# Reading a minibinder interface on a Streptomyces DUF5133 protein

Let us begin with a phenylalanine. It sat on a helix at one end of the binding site, with side chains from two binder helices gathered around its ring. It belonged to our target, a DUF5133 domain-containing protein from Streptomyces.

The target sequence: MITPQPQILRALLARYADARIMQFENDTAANRSVLDDIAYTLCVTTGTCGIEEALATADDFLAGQQRAARAPRLSAPDTTPVSPTLAA

The starting minibinder, 72 residues long: SPAEEEREKRDLMDIIKTIMRIVMNLPEKEKRMLGKEVEALQRRLKNGESIKPVLKEVKKLRKRIQAAVAAN

Co-folded model of the target and the binder:
Amino acid sequence: MITPQPQILRALLARYADARIMQFENDTAANRSVLDDIAYTLCVTTGTCGIEEALATADDFLAGQQRAARAPRLSAPDTTPVSPTLAA
Amino acid sequence: SPAEEEREKRDLMDIIKTIMRIVMNLPEKEKRMLGKEVEALQRRLKNGESIKPVLKEVKKLRKRIQAAVAAN
Repeated sequence: MITPQPQILRALLARYADARIMQFENDTAANRSVLDDIAYTLCVTTGTCGIEEALATADDFLAGQQRAARAPRLSAPDTTPVSPTLAA
Repeated sequence: SPAEEEREKRDLMDIIKTIMRIVMNLPEKEKRMLGKEVEALQRRLKNGESIKPVLKEVKKLRKRIQAAVAAN
């Protein structure tokens, strides 16, 4: 199972939002093509068949990655609290 | 026309939801600050505000969100 890197998903989501705004402001074939390309890339990247599902799946991936990145990376066994506290 | 304007409001609301997805992936400080602004835009549309003023604010918010994404 290939899990996309968080940086890639964040960049794709940002570009998707920009493309949505540009297409909303300027209904052109070029803007629609860019939007469709990013939407397709999101579907492929998330392993889904539709843009709404791709967006929800991307949210799940990123929420899980952010939670893991902020969790303590230290070994589960907490050997000792040896850091002395310095009063300011 | 009212029907076209209603469809455009739904489409703009969907864009705002997409923006919220990006904001929810930012660090907690930026998420809280920008999330409040996205929620305010959603509320303005739900309260019947015209599309043009809301779109103007969406574009400004997009620039701020882009800067926050680049910084993280």

Every structure and every effect on binding you will meet here was computed, not measured.

That phenylalanine was target F24. From it, the site ran across the target's I21, A17, A14 and L13 to D59 and L62, with charged residues along the edges. The binder covered this strip with its first and third helices. Each mutant was made from the best design so far, which I will call the parent, and was compared with it.

## E8A

Binder E8, in the first helix, only grazed target F24. With alanine there, computed binding stayed about level, and the parent was kept. The alanine rested against the same ring, which suggests that the glutamate's charge had contributed little.

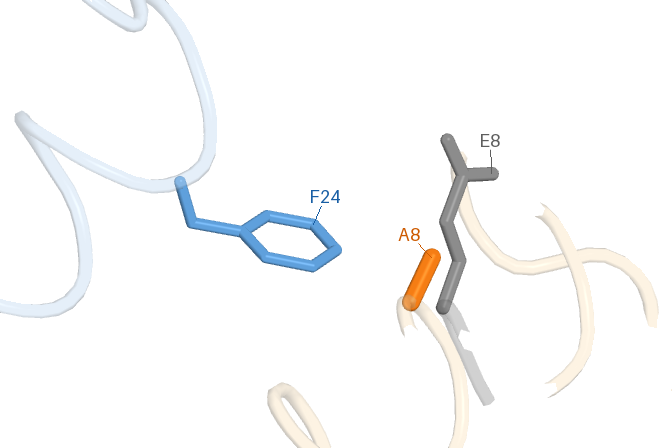
E8A beside target F24, with the old side chain in gray, the new one in orange and the target in blue. Only one of the repeated predictions is pictured each time, with dashes for its possible hydrogen bonds; a bond that most other predictions lack is treated as absent in the text.

## N25H

Now move along that helix to N25, which lay against target L62. The histidine mutant outperformed the parent in silico and took its place. H25 kept the leucine contact, and it also packed against target D59 and formed a hydrogen bond to it. A ring that can both pack and donate a hydrogen bond probably suited this mixed patch.

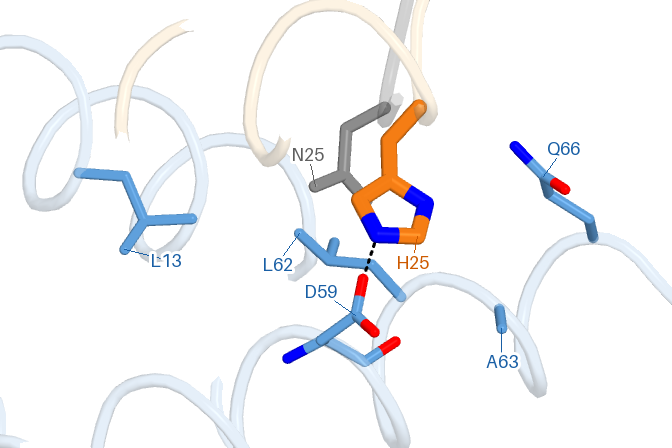
N25H among target L13, D59, L62, A63 and Q66.

## L12K and H25E

Binder L12 leaned on target F24, while H25 held target D59 and L62. When they became lysine and glutamate, computed binding went down sharply, and the mutant was dropped. Its position on the target could not be predicted reliably, so we have no new contacts to read. Losing a greasy contact or placing an acid near target D59 could each have hurt.

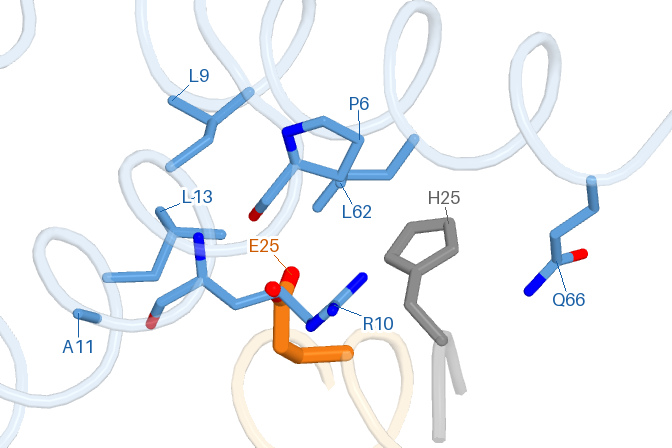
H25E laid onto the parent's pose, near target R10, L13, L62 and Q66.

## D11Y and L55N

Binder D11 touched target F24 from the first helix, and binder L55 touched target F24 and E25 from the third. Changing them to tyrosine and asparagine was predicted to be very harmful. Yet Y11 gained hydrogen bonds to target R20 and Q23, N55 gained one to target E25, and both still met the ring. Perhaps those bonds could not repay the loss of leucine's nonpolar surface, though neither mutation was tested alone.

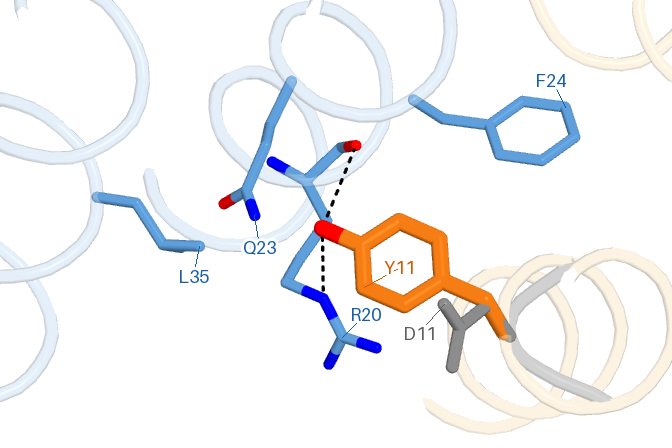
D11Y with target R20, Q23, F24 and L35.

## R62F

In the third helix, R62 formed a salt bridge with target D18 and lay against target I21. What would phenylalanine do here? Computed binding went up by a large margin, and this mutant became the parent. F62 spread across target A14, A17, D18 and I21, while binder V58 lost contact with target I21. Alanines leave a shallow hydrophobic surface on a helix, and covering it was apparently worth more than the salt bridge.

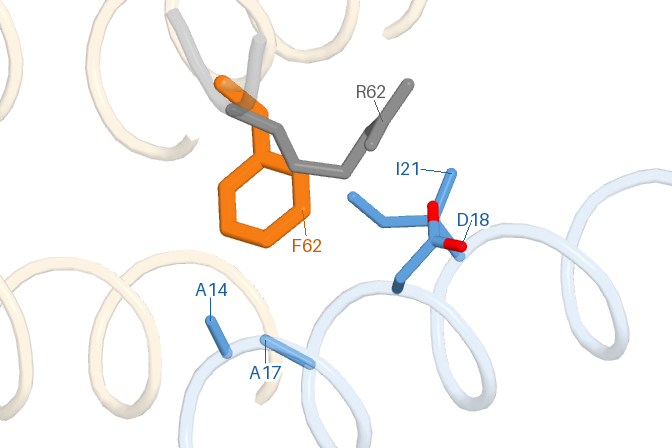
R62F against target A14, A17, D18 and I21.

## E8R

In this parent, binder E8 rested on target F24. Reversing its charge with arginine made no real difference in silico, so the glutamate stayed. R8 kept the packing and added a hydrogen bond to the backbone of target F24. As with alanine, the position seemed indifferent to charge.

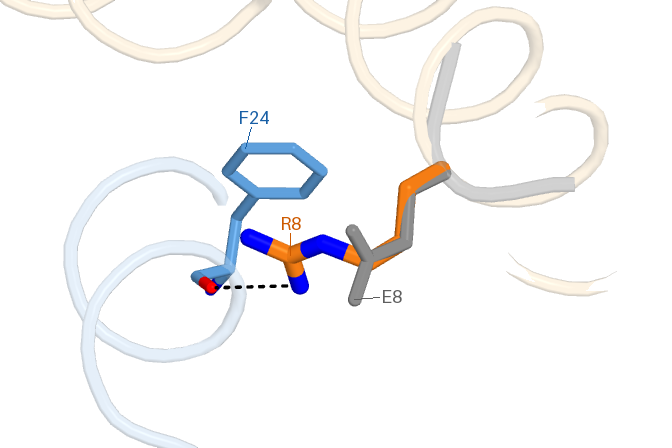
E8R next to target F24.

## I19F and L55Q

Binder I19, in the first helix, just brushed target A17 and I21, and binder L55 sat against target F24 and E25. With phenylalanine and glutamine in their places, the mutant underperformed in silico. F19 packed against both of its neighbours, but Q55 kept only target F24. Further along, binder H25 gained contacts with target A63 and Q66, while it and binder R21 stopped packing against target D59. Either the polar residue at 55 or a shift caused by the larger ring could have been responsible.

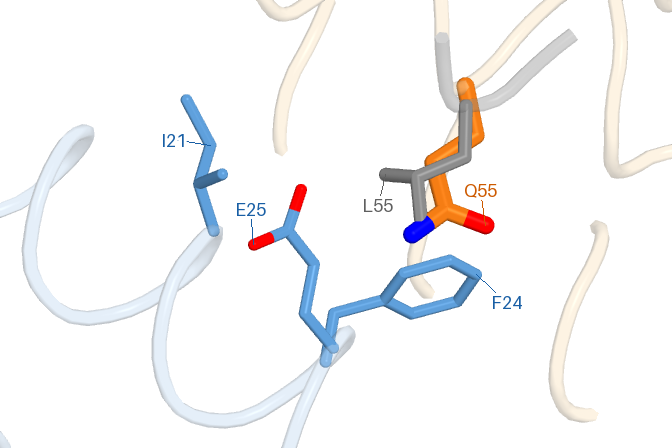
L55Q with target I21, F24 and E25.

## E6A

Binder E6, early in the first helix, had no lasting contact with the target. Alanine was predicted to be harmless, but offered no gain and was not kept. It made no steady contact either, as you would expect outside the interface.

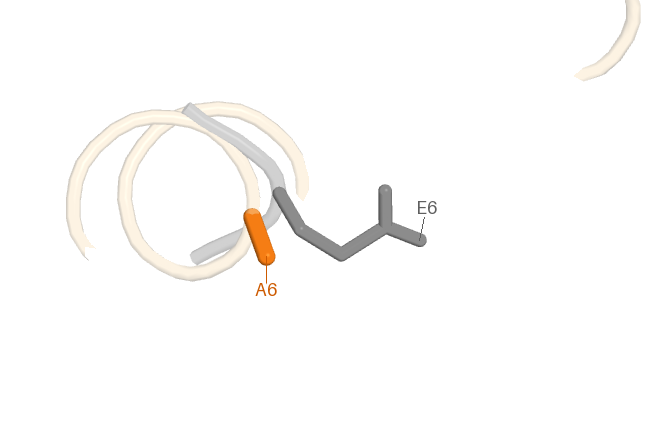
E6A, with no target residue close enough to be drawn.

## V69H

Late in the third helix, V69 packed against target R10. Histidine there sent computed binding steeply down. H69 still touched the arginine, but the backbone of binder N72 lost its hydrogen bond to it. The larger, more polar ring may have displaced the end of the binder.

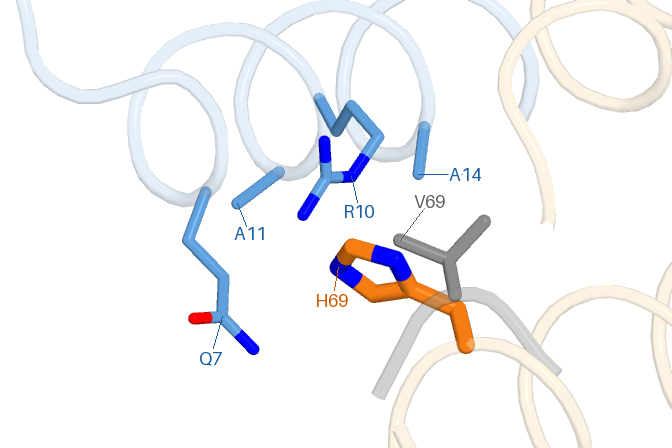
V69H among target Q7, R10, A11 and A14.

## L26N and F62V

L26, in a binder loop, skimmed target Q66, and F62 covered target A14, A17, D18 and I21. The mutant carrying asparagine and valine underperformed badly in silico. N26 formed a hydrogen bond to target R10, and binder K63 a salt bridge with target D18, but V62 reached neither alanine and binder N72 lost its bond to target R10. Uncovering the alanines is a plausible cause, although the loop mutation may have shared the blame.

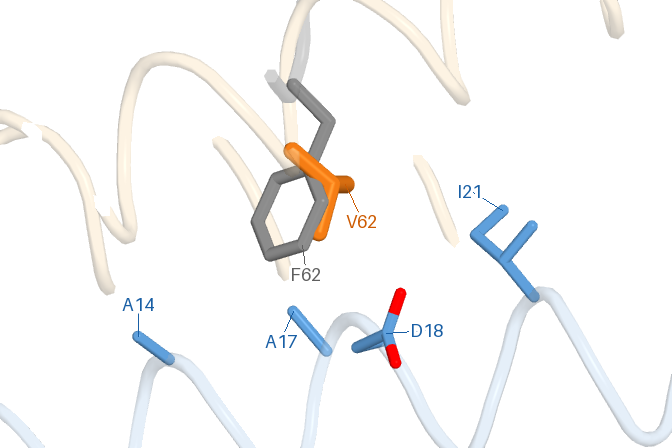
F62V facing target A14, A17, D18 and I21.

## I19V

Back to binder I19 and its faint contact with target A17 and I21. Trimming it to valine left computed binding essentially unchanged, and the parent stood. V19 grazed only target A17, so the missing methyl group had probably been doing little.

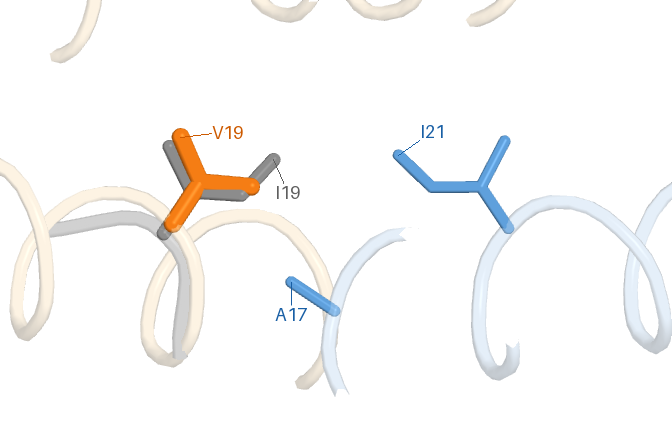
I19V near target A17 and I21.

## I22W

Binder I22, in the first helix, rested on target L13. Tryptophan in its place was predicted to be severely harmful. W22 touched target A14 instead, binder F62 lost that alanine, and binder V69 and N72 both lost target R10. It looks as though the bulky ring pushed the third helix away from its partners.

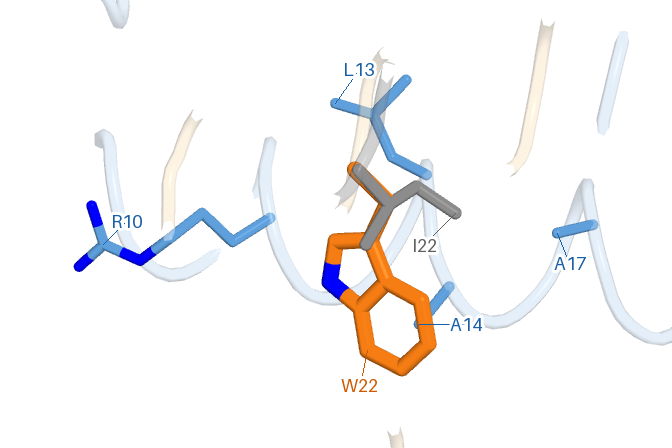
I22W with target R10, L13, A14 and A17.

## T18Q and I22V

The next mutant put valine at that same position beside target L13, and glutamine at binder T18, which had touched target Y16 and A17. Computed binding went up, and both mutations were carried forward. Q18 lay against target Y16, and V22 met both target L13 and A14. Binder R21 also gained target L13, and binder V69 gained target A14. The smaller valine may have let the helices settle closer, but the credit belongs to the pair.

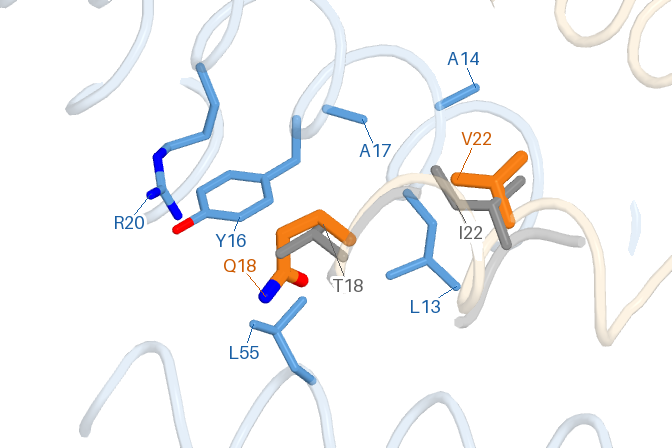
T18Q and I22V with target L13, A14, Y16 and A17.

## V22M and F62H

Binder V22 now sat on target L13 and A14, and F62 on target A14, A17, D18 and I21. With methionine and histidine substituted, computed binding fell a long way. Both new residues kept those partners, and H62 even added hydrogen bonds to the target backbone, although binder R21 lost target L13. The contacts hardly explain so large a drop. Burying a polar ring or crowding position 22 might account for it.

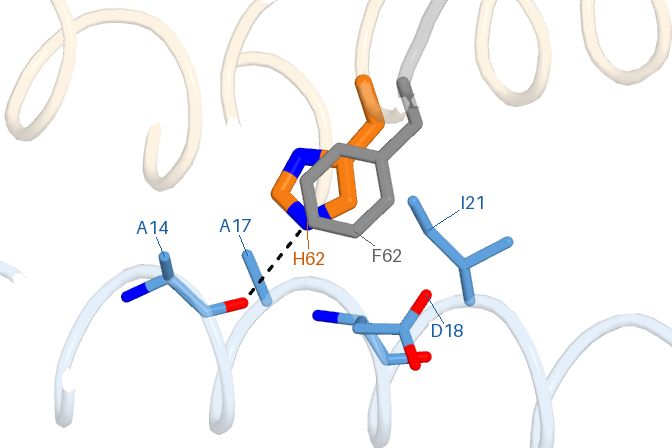
F62H over target A14, A17, D18 and I21.

## D14L and H25E

In the first helix, D14 made a salt bridge with target R20, while H25 touched target R10 and L62 and hydrogen-bonded to target D59. Leucine and glutamate together were predicted to be very harmful. L14 scarcely reached the arginine, and binder E25 kept target R10 and L62 but brought its negative charge close to target D59. Repulsion is the likely reason, and it would fit both mutants that carried H25E.

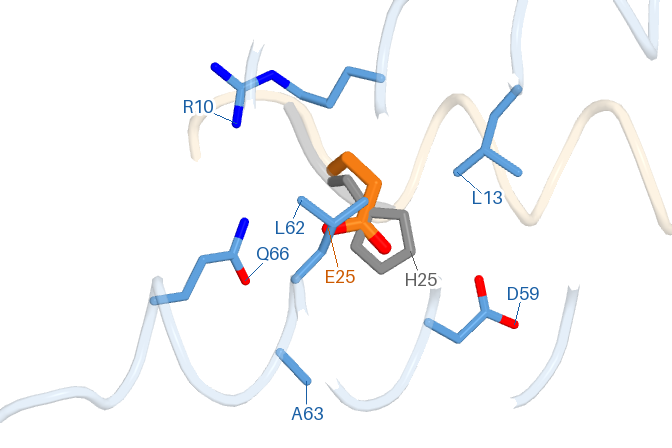
H25E among target R10, L13, D59 and L62.

## I15R and Q18M

Binder I15 nestled among target R20, I21 and F24, and Q18 touched target Y16. With arginine and methionine, the mutant roughly matched the parent in silico and was not adopted. R15 kept its packing and formed hydrogen bonds to target Q23 and the backbone of target R20, but sat near that arginine's positive charge. M18 spread over target L13, Y16, A17 and L55. Gains and costs may have cancelled, or both mutations may have been neutral.

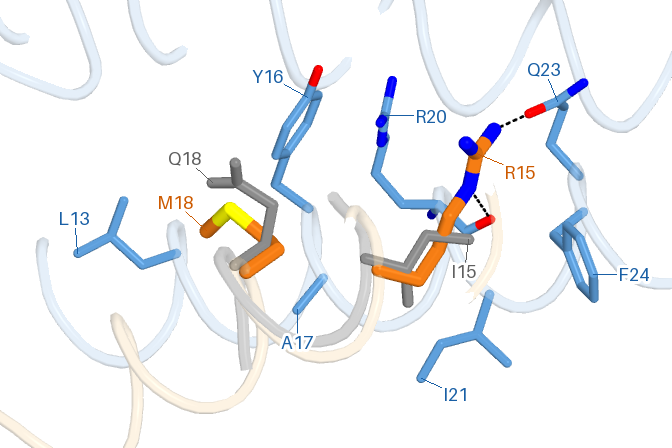
I15R and Q18M with target L13, Y16, A17, R20, I21, Q23 and F24.

## H25M

What about methionine in place of binder H25, with its packing against target R10 and L62 and its hydrogen bond to target D59? Computed binding went down. M25 touched target R10, L13 and L62 but no longer engaged the aspartate, and binder V69 lost target A14. Nonpolar packing apparently could not replace that hydrogen bond.

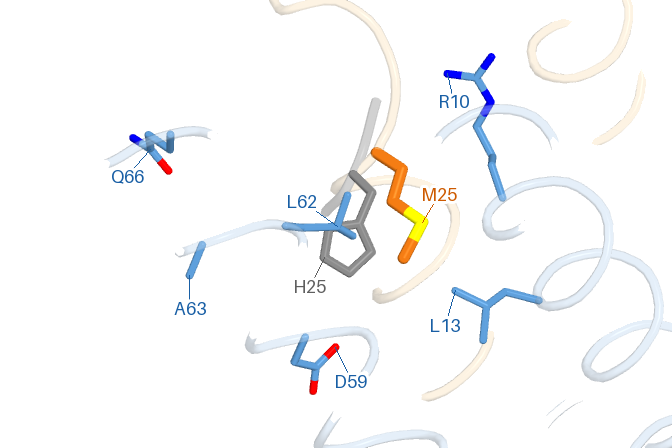
H25M beside target R10, L13, D59 and L62.

## D14I

Here binder D14, the salt bridge partner of target R20, became isoleucine. The mutation was predicted to be harmless, with no advantage, and the parent remained. I14 made only glancing contact with the arginine, while binder Q18 picked up target A17. The salt bridge therefore seemed dispensable, which points to H25E as the main problem in its pairing with D14L.

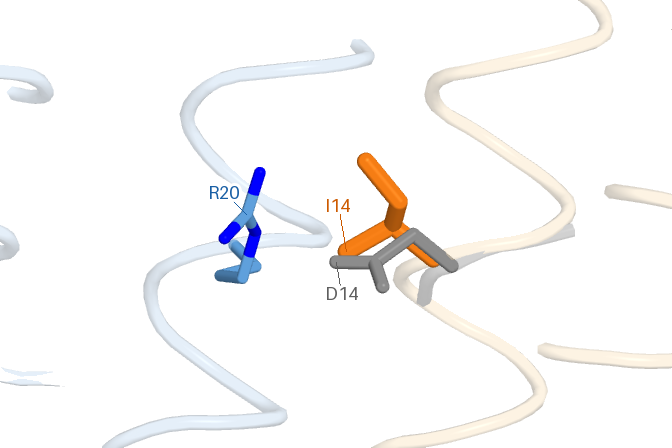
D14I next to target R20.

## The design with T18Q, I22V, N25H and R62F

The best design of the series carried these four mutations, and it far outperformed the starting design in silico.

Its sequence: SPAEEEREKRDLMDIIKQIMRVVMHLPEKEKRMLGKEVEALQRRLKNGESIKPVLKEVKKLFKRIQAAVAAN

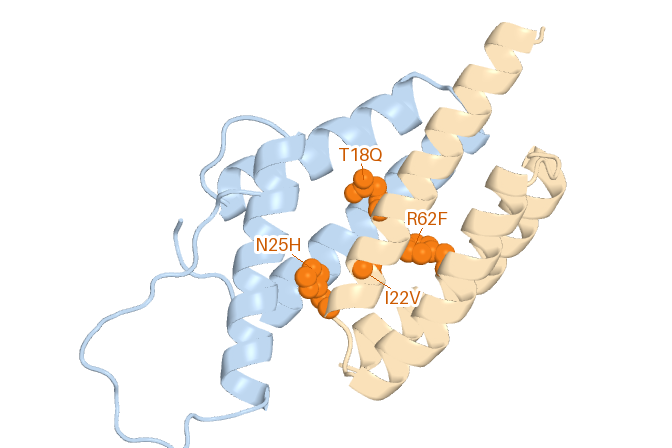
The whole final complex, with the target in pale blue, the binder in pale orange and the side chains that differ from the start as orange spheres.

So what did this target want from a binder? The predictions favored a hydrophobic aromatic ring at binder position 62, covering target A14, A17, D18 and I21. At 25 they favored histidine, which could pack against target L62 while hydrogen-bonding to target D59. At 22 they favored a compact branched residue against target L13 and A14, with valine doing best in the company of glutamine at 18.

Around target F24, the confidently modelled final interface kept the binder's nonpolar L12, I15, I51 and L55. Mutants with polar residues at 12 or 55 underperformed in silico, though always alongside a second mutation. Near target R10, valine at binder position 69 was much preferred to histidine, while positions 6, 8, 14 and 19 tolerated the single mutations tried.

The predictions argued against bulk at 22, an acid facing target D59, and probably a small or polar residue at 62. Several mutants gained hydrogen bonds and still lost computed binding, so the favored approach was to fit the shallow hydrophobic strip closely and add polar contacts where they left that fit intact.